# Side-chain replacements in a nanobody directed at NrdH-redoxin

The target was NrdH-redoxin from a Thorarchaeota archaeon, a member of a family of small, thioredoxin-like redox proteins. Its binding site comprised the stretch from A8 to H13, a patch formed by I33, L34, D37, V40 and L43, the segment from Q49 to V54, and the nearby V63 and G64.

Target sequence: MKATVYIAPQCPHAAKLIEFLAANGVEMEKKSILDGDNVVRELFEVSKQRAVPVAVIDGEVFVGFDRRVERRLKRKLEGTGSV

Starting nanobody (VHH): QVQLVESGGGLVQAGGSLRLSCAASGAISGLGMITWFRQAPGKEREFVAAVYLSTGGTTYLPSVKGRFTISRDNAKNTVYLQMSSLKPEDTAVYYCGGSELLPGGMMLFVKYWGQGTQVTVSS

The two are predicted to dock like this:
């Protein structure tokens, strides 16, 4: 299972999301909104907002990382194995 | 309802130093990150340095790393950009931007902008 993850450097919630996905064997393509305006535009196109972090997995968008988002991610990942 | 005001810009010779200030006022408890950007005439705005206000973690544009230092004074609600070993290519308008913390483990990048301060480095 592969995720696209939009982040800003030094955001603690981005670090927690990355650690969670890695611990669950999710491959990540990480994109920093500090790398340019094109990344910010891409973030807006896929999520319809500009906050970070954002994960996109199988077309499903997860905005932020708190306990509710963690539970949603766990449920999505339980139905699929990373092989 | 956050206001950001930059100051400290000016004219300096190559190799010189300047310290920029970004003073924050208003509803500042919601700020998560202060970021310095710069824009030279005819160029896209580029990231320079950022500090995450809860941890003090910093990050820099590679071409300024080792020459520029971002720091803060919480008592004054001010973030500084100390610029040393300045080069003509550092000439730009420097802006500070403020990111807003949101519920749900989110941060809105960048919600508040200052007016900018001109830095001119002569050879």
């Amino acid at each position: 299972m592969k995720a696209t993850v939009y982040i800003a450097p030094q955001c603690p919630h981005a670090a927690k999301l990355i650690e969670f996905l890695a611990a669950n064997g999710v491959e990540m393509e990480k994109k920093s909104i500090l790398d340019g305006d094109n990344v910010v535009r891409e973030l807006f196109e896929v999520s319809k907002q500009r906050a970070v972090p954002v994960a996109v997995i199988d077309g499903e968008v997860f905005v932020g990382f708190d306990r509710r988002v963690e539970r949603r991610l766990k449920r999505k990942l339980e139905g699929t194995g990373s092989v | 309802q956050v206001q950001l005001v930059e100051s400290g810009g000016g004219l300096v010779q190559a190799g010189g130093s300047l310290r920029l200030s970004c003073a924050a006022s208003g509803a500042i408890s919601g700020l998560g990150m202060i970021t310095w950007f710069r824009q030279a005439p005819g160029k896209e705005r580029e990231f320079v340095a950022a500090v995450y206000l809860s941890t003090g973690g910093t990050t820099y544009l590679p071409s300024v790393k080792g020459r520029f230092t971002i720091s803060r004074d919480n008592a004054k609600n001010t973030v500084y950009l100390q610029m040393s070993s300045l080069k003509p290519e550092d000439t730009a308008v420097y802006y500070c931007g403020g990111s807003e913390l949101l519920p749900g483990g989110m941060m809105l990048f960048v919600k508040y902008w200052g007016q900018g301060t001109q830095v001119t480095v002569s050879s």

Residues are numbered sequentially along each chain, not by an antibody numbering scheme. All structures and all judgements of binding came from computation, not measurement.

In the starting model, the nanobody's CDR2 met the target's P9 to P12 through Y52 and T59, while framework residue F47 rested on the target's L34. CDR3 supplied the rest. Its G104 and G105 formed backbone hydrogen bonds with the target's F65, and M107 formed one with V52. The side chains of M106, L108 and F109 lay against neighbouring target surfaces. Each variant was made from the best design up to that point, called the template, and compared with it.

## G57->T

The replacement G57->T in CDR2 was predicted to weaken binding. Glycine only grazed the target's Q10, and threonine came no closer to a useful contact. The contacts did not explain the loss, although a branched residue may have restricted a loop that relied on glycine's flexibility. The template kept G57.

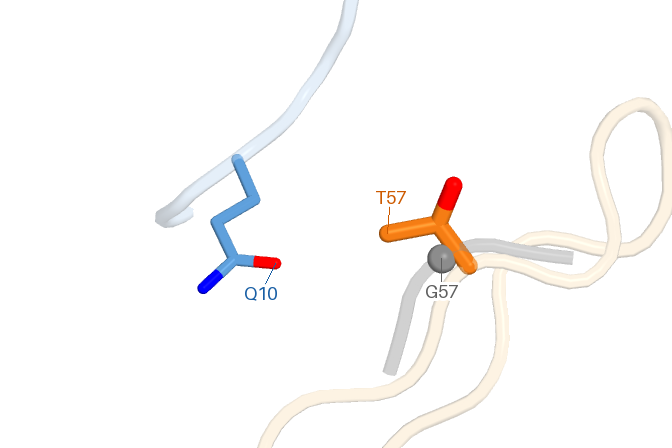
G57->T beside the target's Q10, with the old side chain in gray, the new one in orange and target residues in blue. Throughout, dashed lines are the polar contacts of just the one model drawn; the description keeps to bonds found in a majority of the models.

## T58->N

At the next CDR2 position, T58->N left predicted binding essentially unchanged. Threonine had made only marginal contact with the target's Q10, whereas the asparagine hydrogen-bonded to it through its backbone. The nanobody's Y52 also gained packing and a hydrogen bond with the target's P9. These additions brought no clear benefit, and the replacement was not adopted.

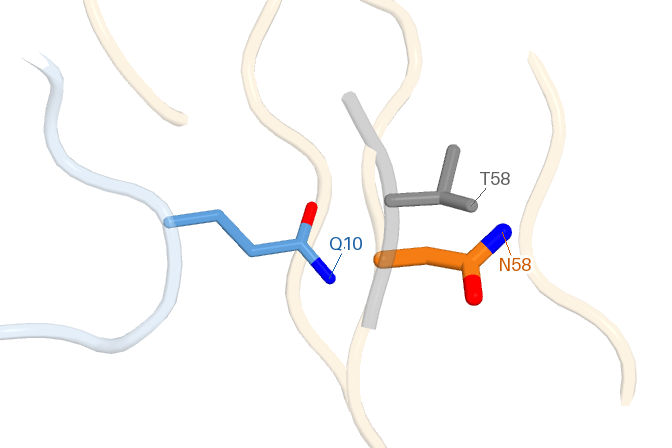
T58->N and the target's Q10.

## G105->W

Binding was predicted to weaken with G105->W in CDR3. Tryptophan packed against the target's H13, K16 and F65, but the backbone hydrogen bond from glycine to F65 disappeared. New hydrogen bonds elsewhere, from the nanobody's Y52 and F109 to the backbones of P9 and R50, did not compensate. A close backbone approach may have mattered more here than added surface, and glycine was retained.

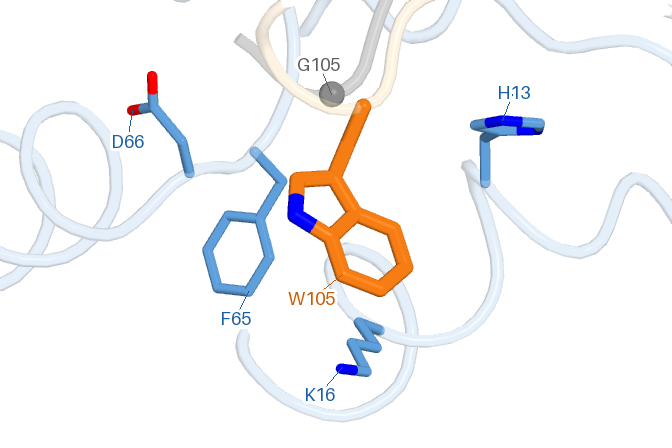
G105->W with the target's H13, K16, F65 and D66.

## F109->V

F109->V, further along CDR3, was predicted to strengthen binding. Phenylalanine had lain on the target's I33 and L34. Valine kept I33, reached V40 and R50, and formed a backbone hydrogen bond with R50. The nanobody's M33 and T35 now packed against L34, and its G104 exchanged the hydrogen bond to F65 for one to H13.

The smaller hydrophobic side chain plausibly let the loop settle closer while leaving L34 accessible to other residues. This variant became the template.

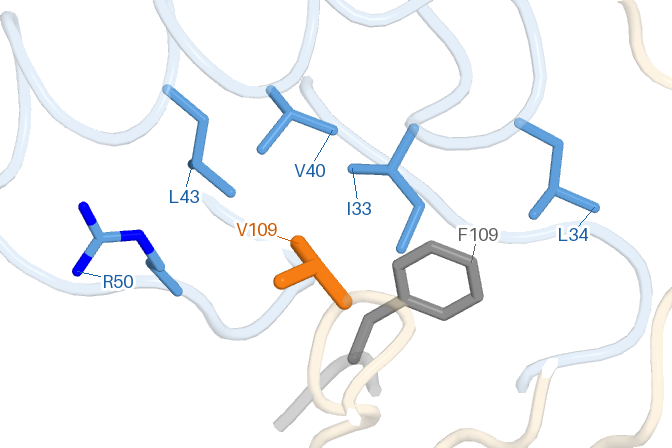
F109->V among the target's I33, L34, V40, L43 and R50.

## Y52->W

A large loss of predicted binding followed Y52->W in CDR2. In the template, tyrosine packed on the target's Q10 and P12. Tryptophan preserved both contacts, added C11, and hydrogen-bonded to the backbone at P9 and Q10, while the nanobody's M107 gained packing on V52. The richer set of contacts gave no account of the result, though the larger ring may have been hard to accommodate. Y52 stayed.

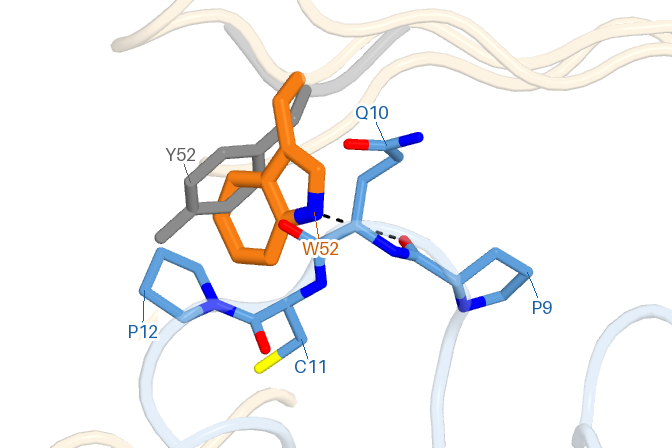
Y52->W against the target's P9, Q10, C11 and P12.

## G104->F

G104->F in CDR3 was predicted to weaken binding considerably. The backbone hydrogen bond to the target's H13 survived, but the aromatic ring found no packing partner, and the nanobody's M107 lost contact with the target's A8. Bulk at this position may have disturbed the loop without offering anything in return. The variant was set aside.

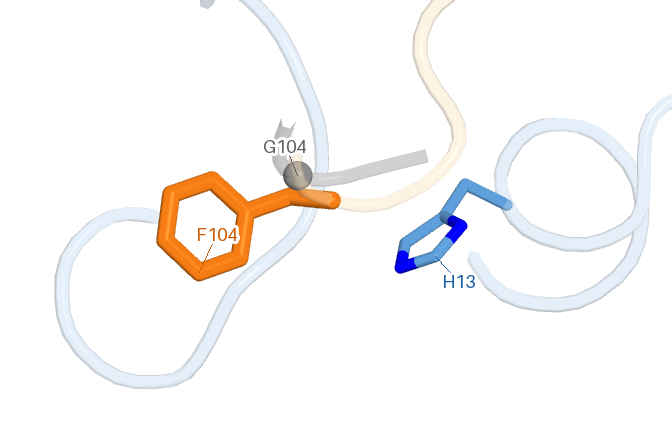
G104->F near the target's H13.

## G104->P

With G104->P, the prediction was for weaker binding. Proline gave up the hydrogen bond to the target's H13 and merely brushed that residue. The nanobody's M107 again left A8, and its L108 shifted from R50 to A51. Proline has no backbone NH and tightly restricts the chain, either of which could have been unfavorable here. The template was unchanged.

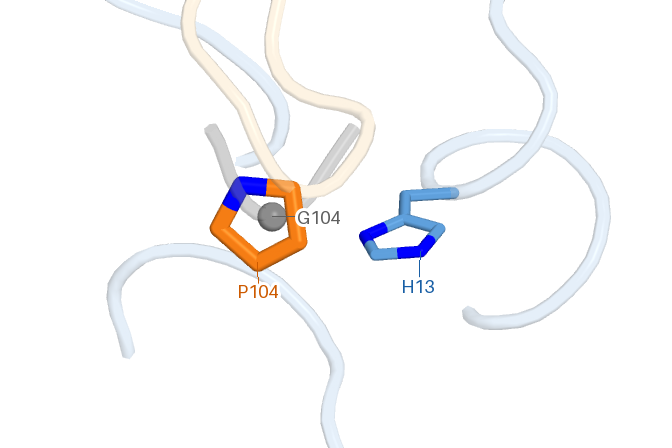
G104->P near the target's H13.

## M106->I

The CDR3 replacement M106->I was predicted to weaken binding sharply. Methionine spanned the target's A51, V52, V63 and G64, of which isoleucine reached only A51. The nanobody's M107 also lost A8, and L108 moved from R50 to A51. Both side chains are hydrophobic, so the difference probably lay in shape: a long, flexible chain could follow a surface that a shorter, branched one could not. Methionine was kept.

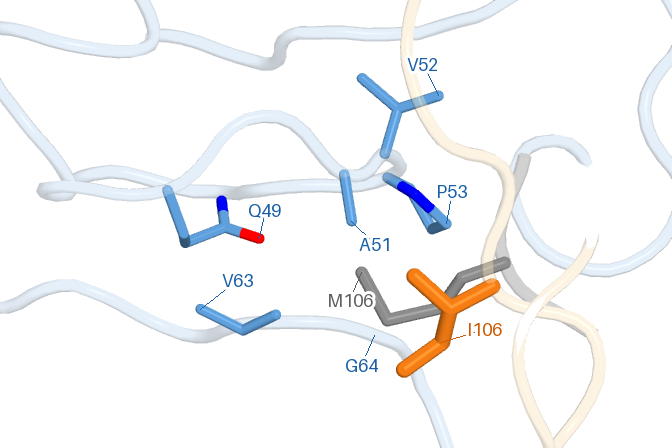
M106->I with the target's Q49, A51, V52, P53, V63 and G64.

## T35->L

Predicted binding fell steeply with T35->L in CDR1. Leucine packed on the target's L34 as threonine had, but the nanobody's M33 lost its own contact with L34. The salt bridge between framework R45 and the target's D37 also broke, while the nanobody's L108 gained contact with A51. The larger side chain may have displaced this part of the interface, and it was not carried forward.

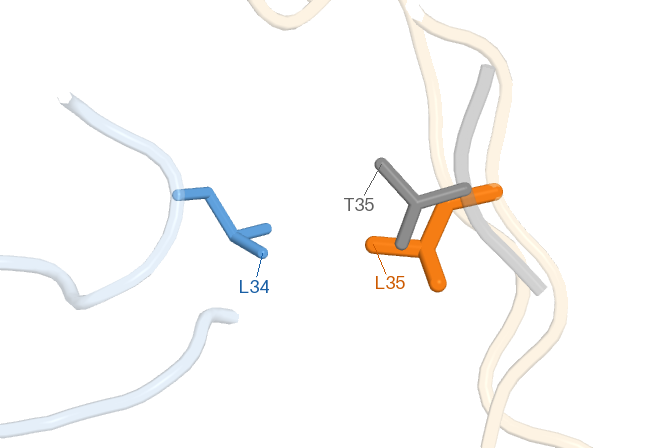
T35->L against the target's L34.

## M107->L

M107->L in CDR3 was predicted to strengthen binding. Leucine maintained the backbone hydrogen bond with the target's V52 but lacked methionine's packing on A8. No new contact explained the gain. A similarly hydrophobic but less flexible side chain may have been easier to hold in place. The replacement joined F109->V in the template.

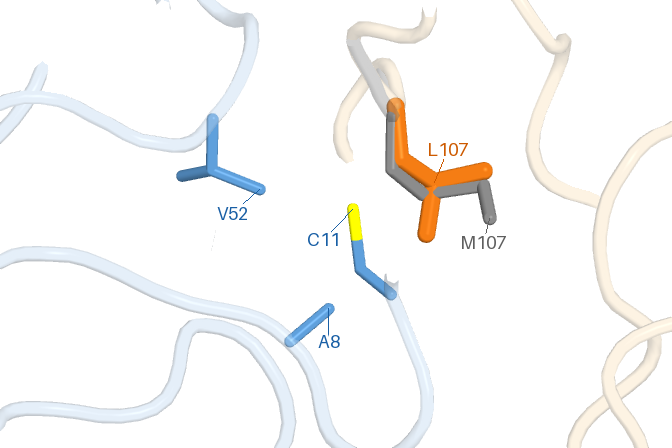
M107->L with the target's A8, C11 and V52.

## G105->Y

G105->Y was predicted to make binding much weaker. In the current template, glycine lay at the fringe of the target's C11 and H13, whereas tyrosine packed on K16. The nanobody's G104 switched its hydrogen bond from H13 back to F65. Further away, T35 lost the target's L34, and T58 lost a backbone hydrogen bond to Q10 that the template had acquired. These scattered changes suggested that the ring shifted the whole pose, and G105 remained.

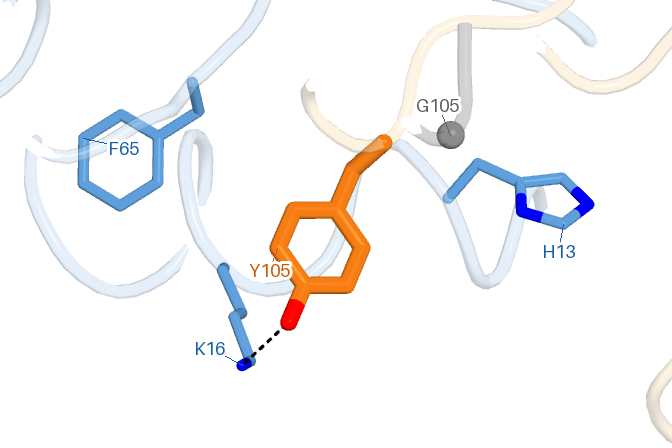
G105->Y with the target's H13, K16 and F65.

## G105->T

G105->T also brought a large predicted weakening. Threonine packed on the target's H13, and the nanobody's Y52 gained a hydrogen bond to the P9 backbone, but the bonds from T58 to Q10 and from G104 to H13 were lost. Since a modest side chain had fared poorly alongside two aromatic ones, the position appeared to need glycine's minimal size or backbone freedom. The template stood.

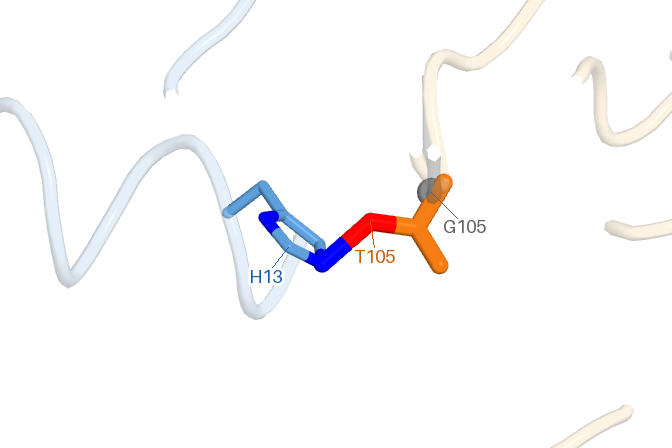
G105->T beside the target's H13.

## T35->I

For T35->I, binding was predicted to weaken. Isoleucine retained the packing on the target's L34, and no other contact changed to explain the decline. Taken with the leucine variant, this suggested that threonine's small size or its hydroxyl group suited the position better than added hydrophobic bulk. T35 was retained.

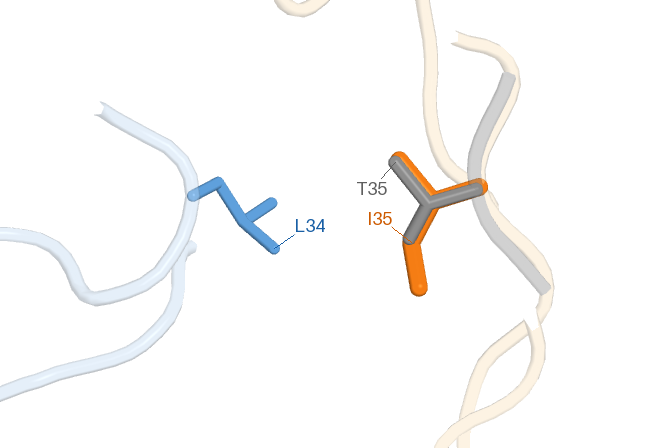
T35->I against the target's L34.

## L107->Q

L107->Q was predicted to weaken binding severely. Leucine had formed a backbone hydrogen bond with the target's V52, but the glutamine variant could not be placed reliably on the target, so its contacts were unknown. A polar amide was plausibly ill suited to these largely nonpolar surroundings. Leucine stayed in the template.

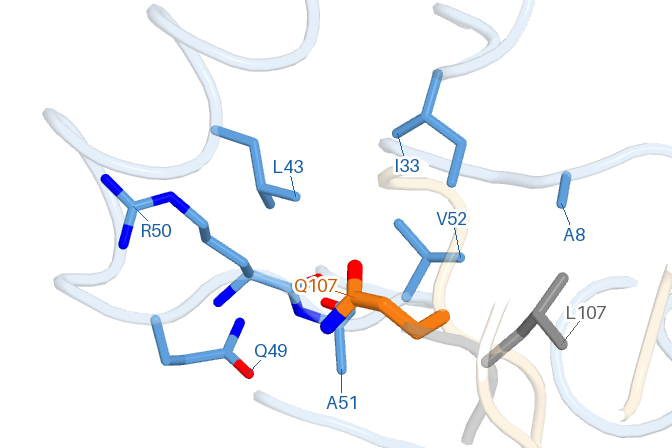
L107->Q laid onto the template's pose, with the target's A8, I33, L43, Q49, R50, A51 and V52.

## L107->I

Exchanging isomers by L107->I made little difference to predicted binding. The backbone hydrogen bond with the target's V52 persisted, and the nanobody's M33 and M106 gained packing on A8 and P53, respectively. Position 107 thus seemed to accept either branched aliphatic side chain. With no clear advantage to isoleucine, the template kept leucine.

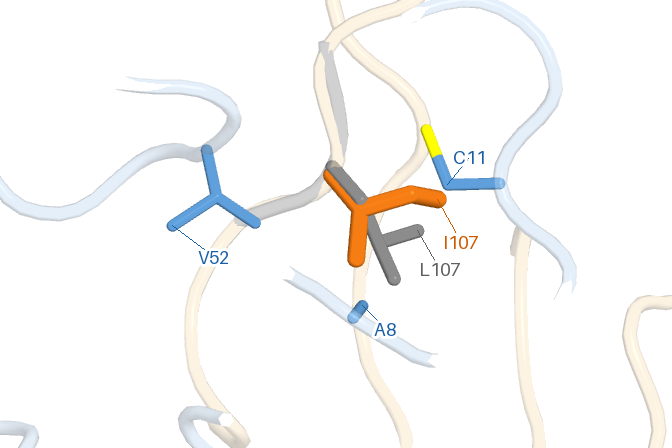
L107->I with the target's A8, C11 and V52.

## G104->S

The replacement G104->S was predicted to strengthen binding. Serine lost glycine's backbone hydrogen bond to the target's H13 and scarcely met the target at all. Meanwhile, the nanobody's M106 extended its packing to P53, and L108 gained A51. Both contacts had also appeared in variants that did not improve, so they were an incomplete explanation. Serine may have steadied the loop without phenylalanine's bulk or proline's rigidity. It was carried forward.

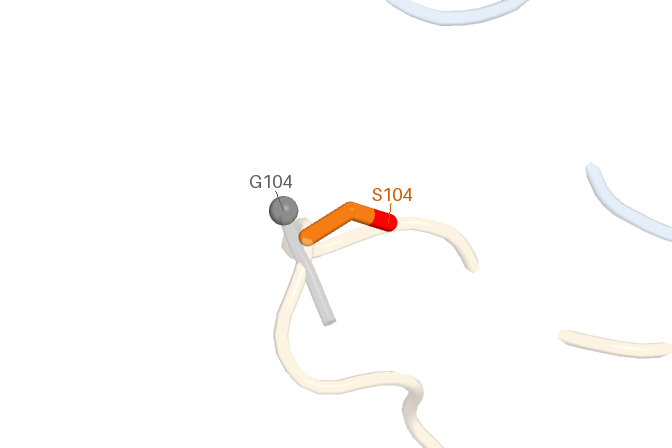
G104->S, with no target residue close enough to be drawn.

## The resulting design

The best design overall was G104->S + M107->L + F109->V, with all three replacements in CDR3. It was predicted to bind much more strongly than the starting nanobody, and its interface was modelled with confidence.

Final sequence: QVQLVESGGGLVQAGGSLRLSCAASGAISGLGMITWFRQAPGKEREFVAAVYLSTGGTTYLPSVKGRFTISRDNAKNTVYLQMSSLKPEDTAVYYCGGSELLPSGMLLVVKYWGQGTQVTVSS

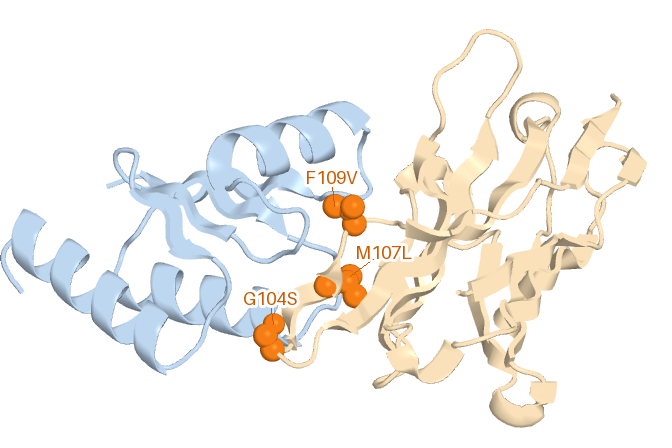
The whole final complex, with the target in pale blue, the nanobody in pale orange and the side chains that differ from the start as orange spheres.

## What the target wants from a binder

The predictions favored an interface centred on nanobody residues 106 to 109, with backbone hydrogen bonds from 107 to the target's V52 and from 109 to its R50. Position 106 was best served by a long, flexible methionine covering A51 to P53, V63 and G64. Position 107 suited leucine or isoleucine, and 109 suited a compact valine against I33, V40 and R50. Between them, L108 rested on A51 and was never varied.

Around this core, the favored arrangement placed the nanobody's Y52, T58 and T59 along the target's P9 to P12, with tyrosine preferred to tryptophan at 52. A small threonine at 35 shared the target's L34 with F47, and R45 paired with the target's D37. The loops did best with glycine at 57 and 105 and serine at 104.

The predictions argued against side chains at 105, phenylalanine or proline at 104, a short branched residue at 106, a polar amide at 107 and larger aliphatic residues at 35. Extra contacts alone were a poor guide, since all three retained replacements were small or conservative residues, while every aromatic ring introduced weakened predicted binding.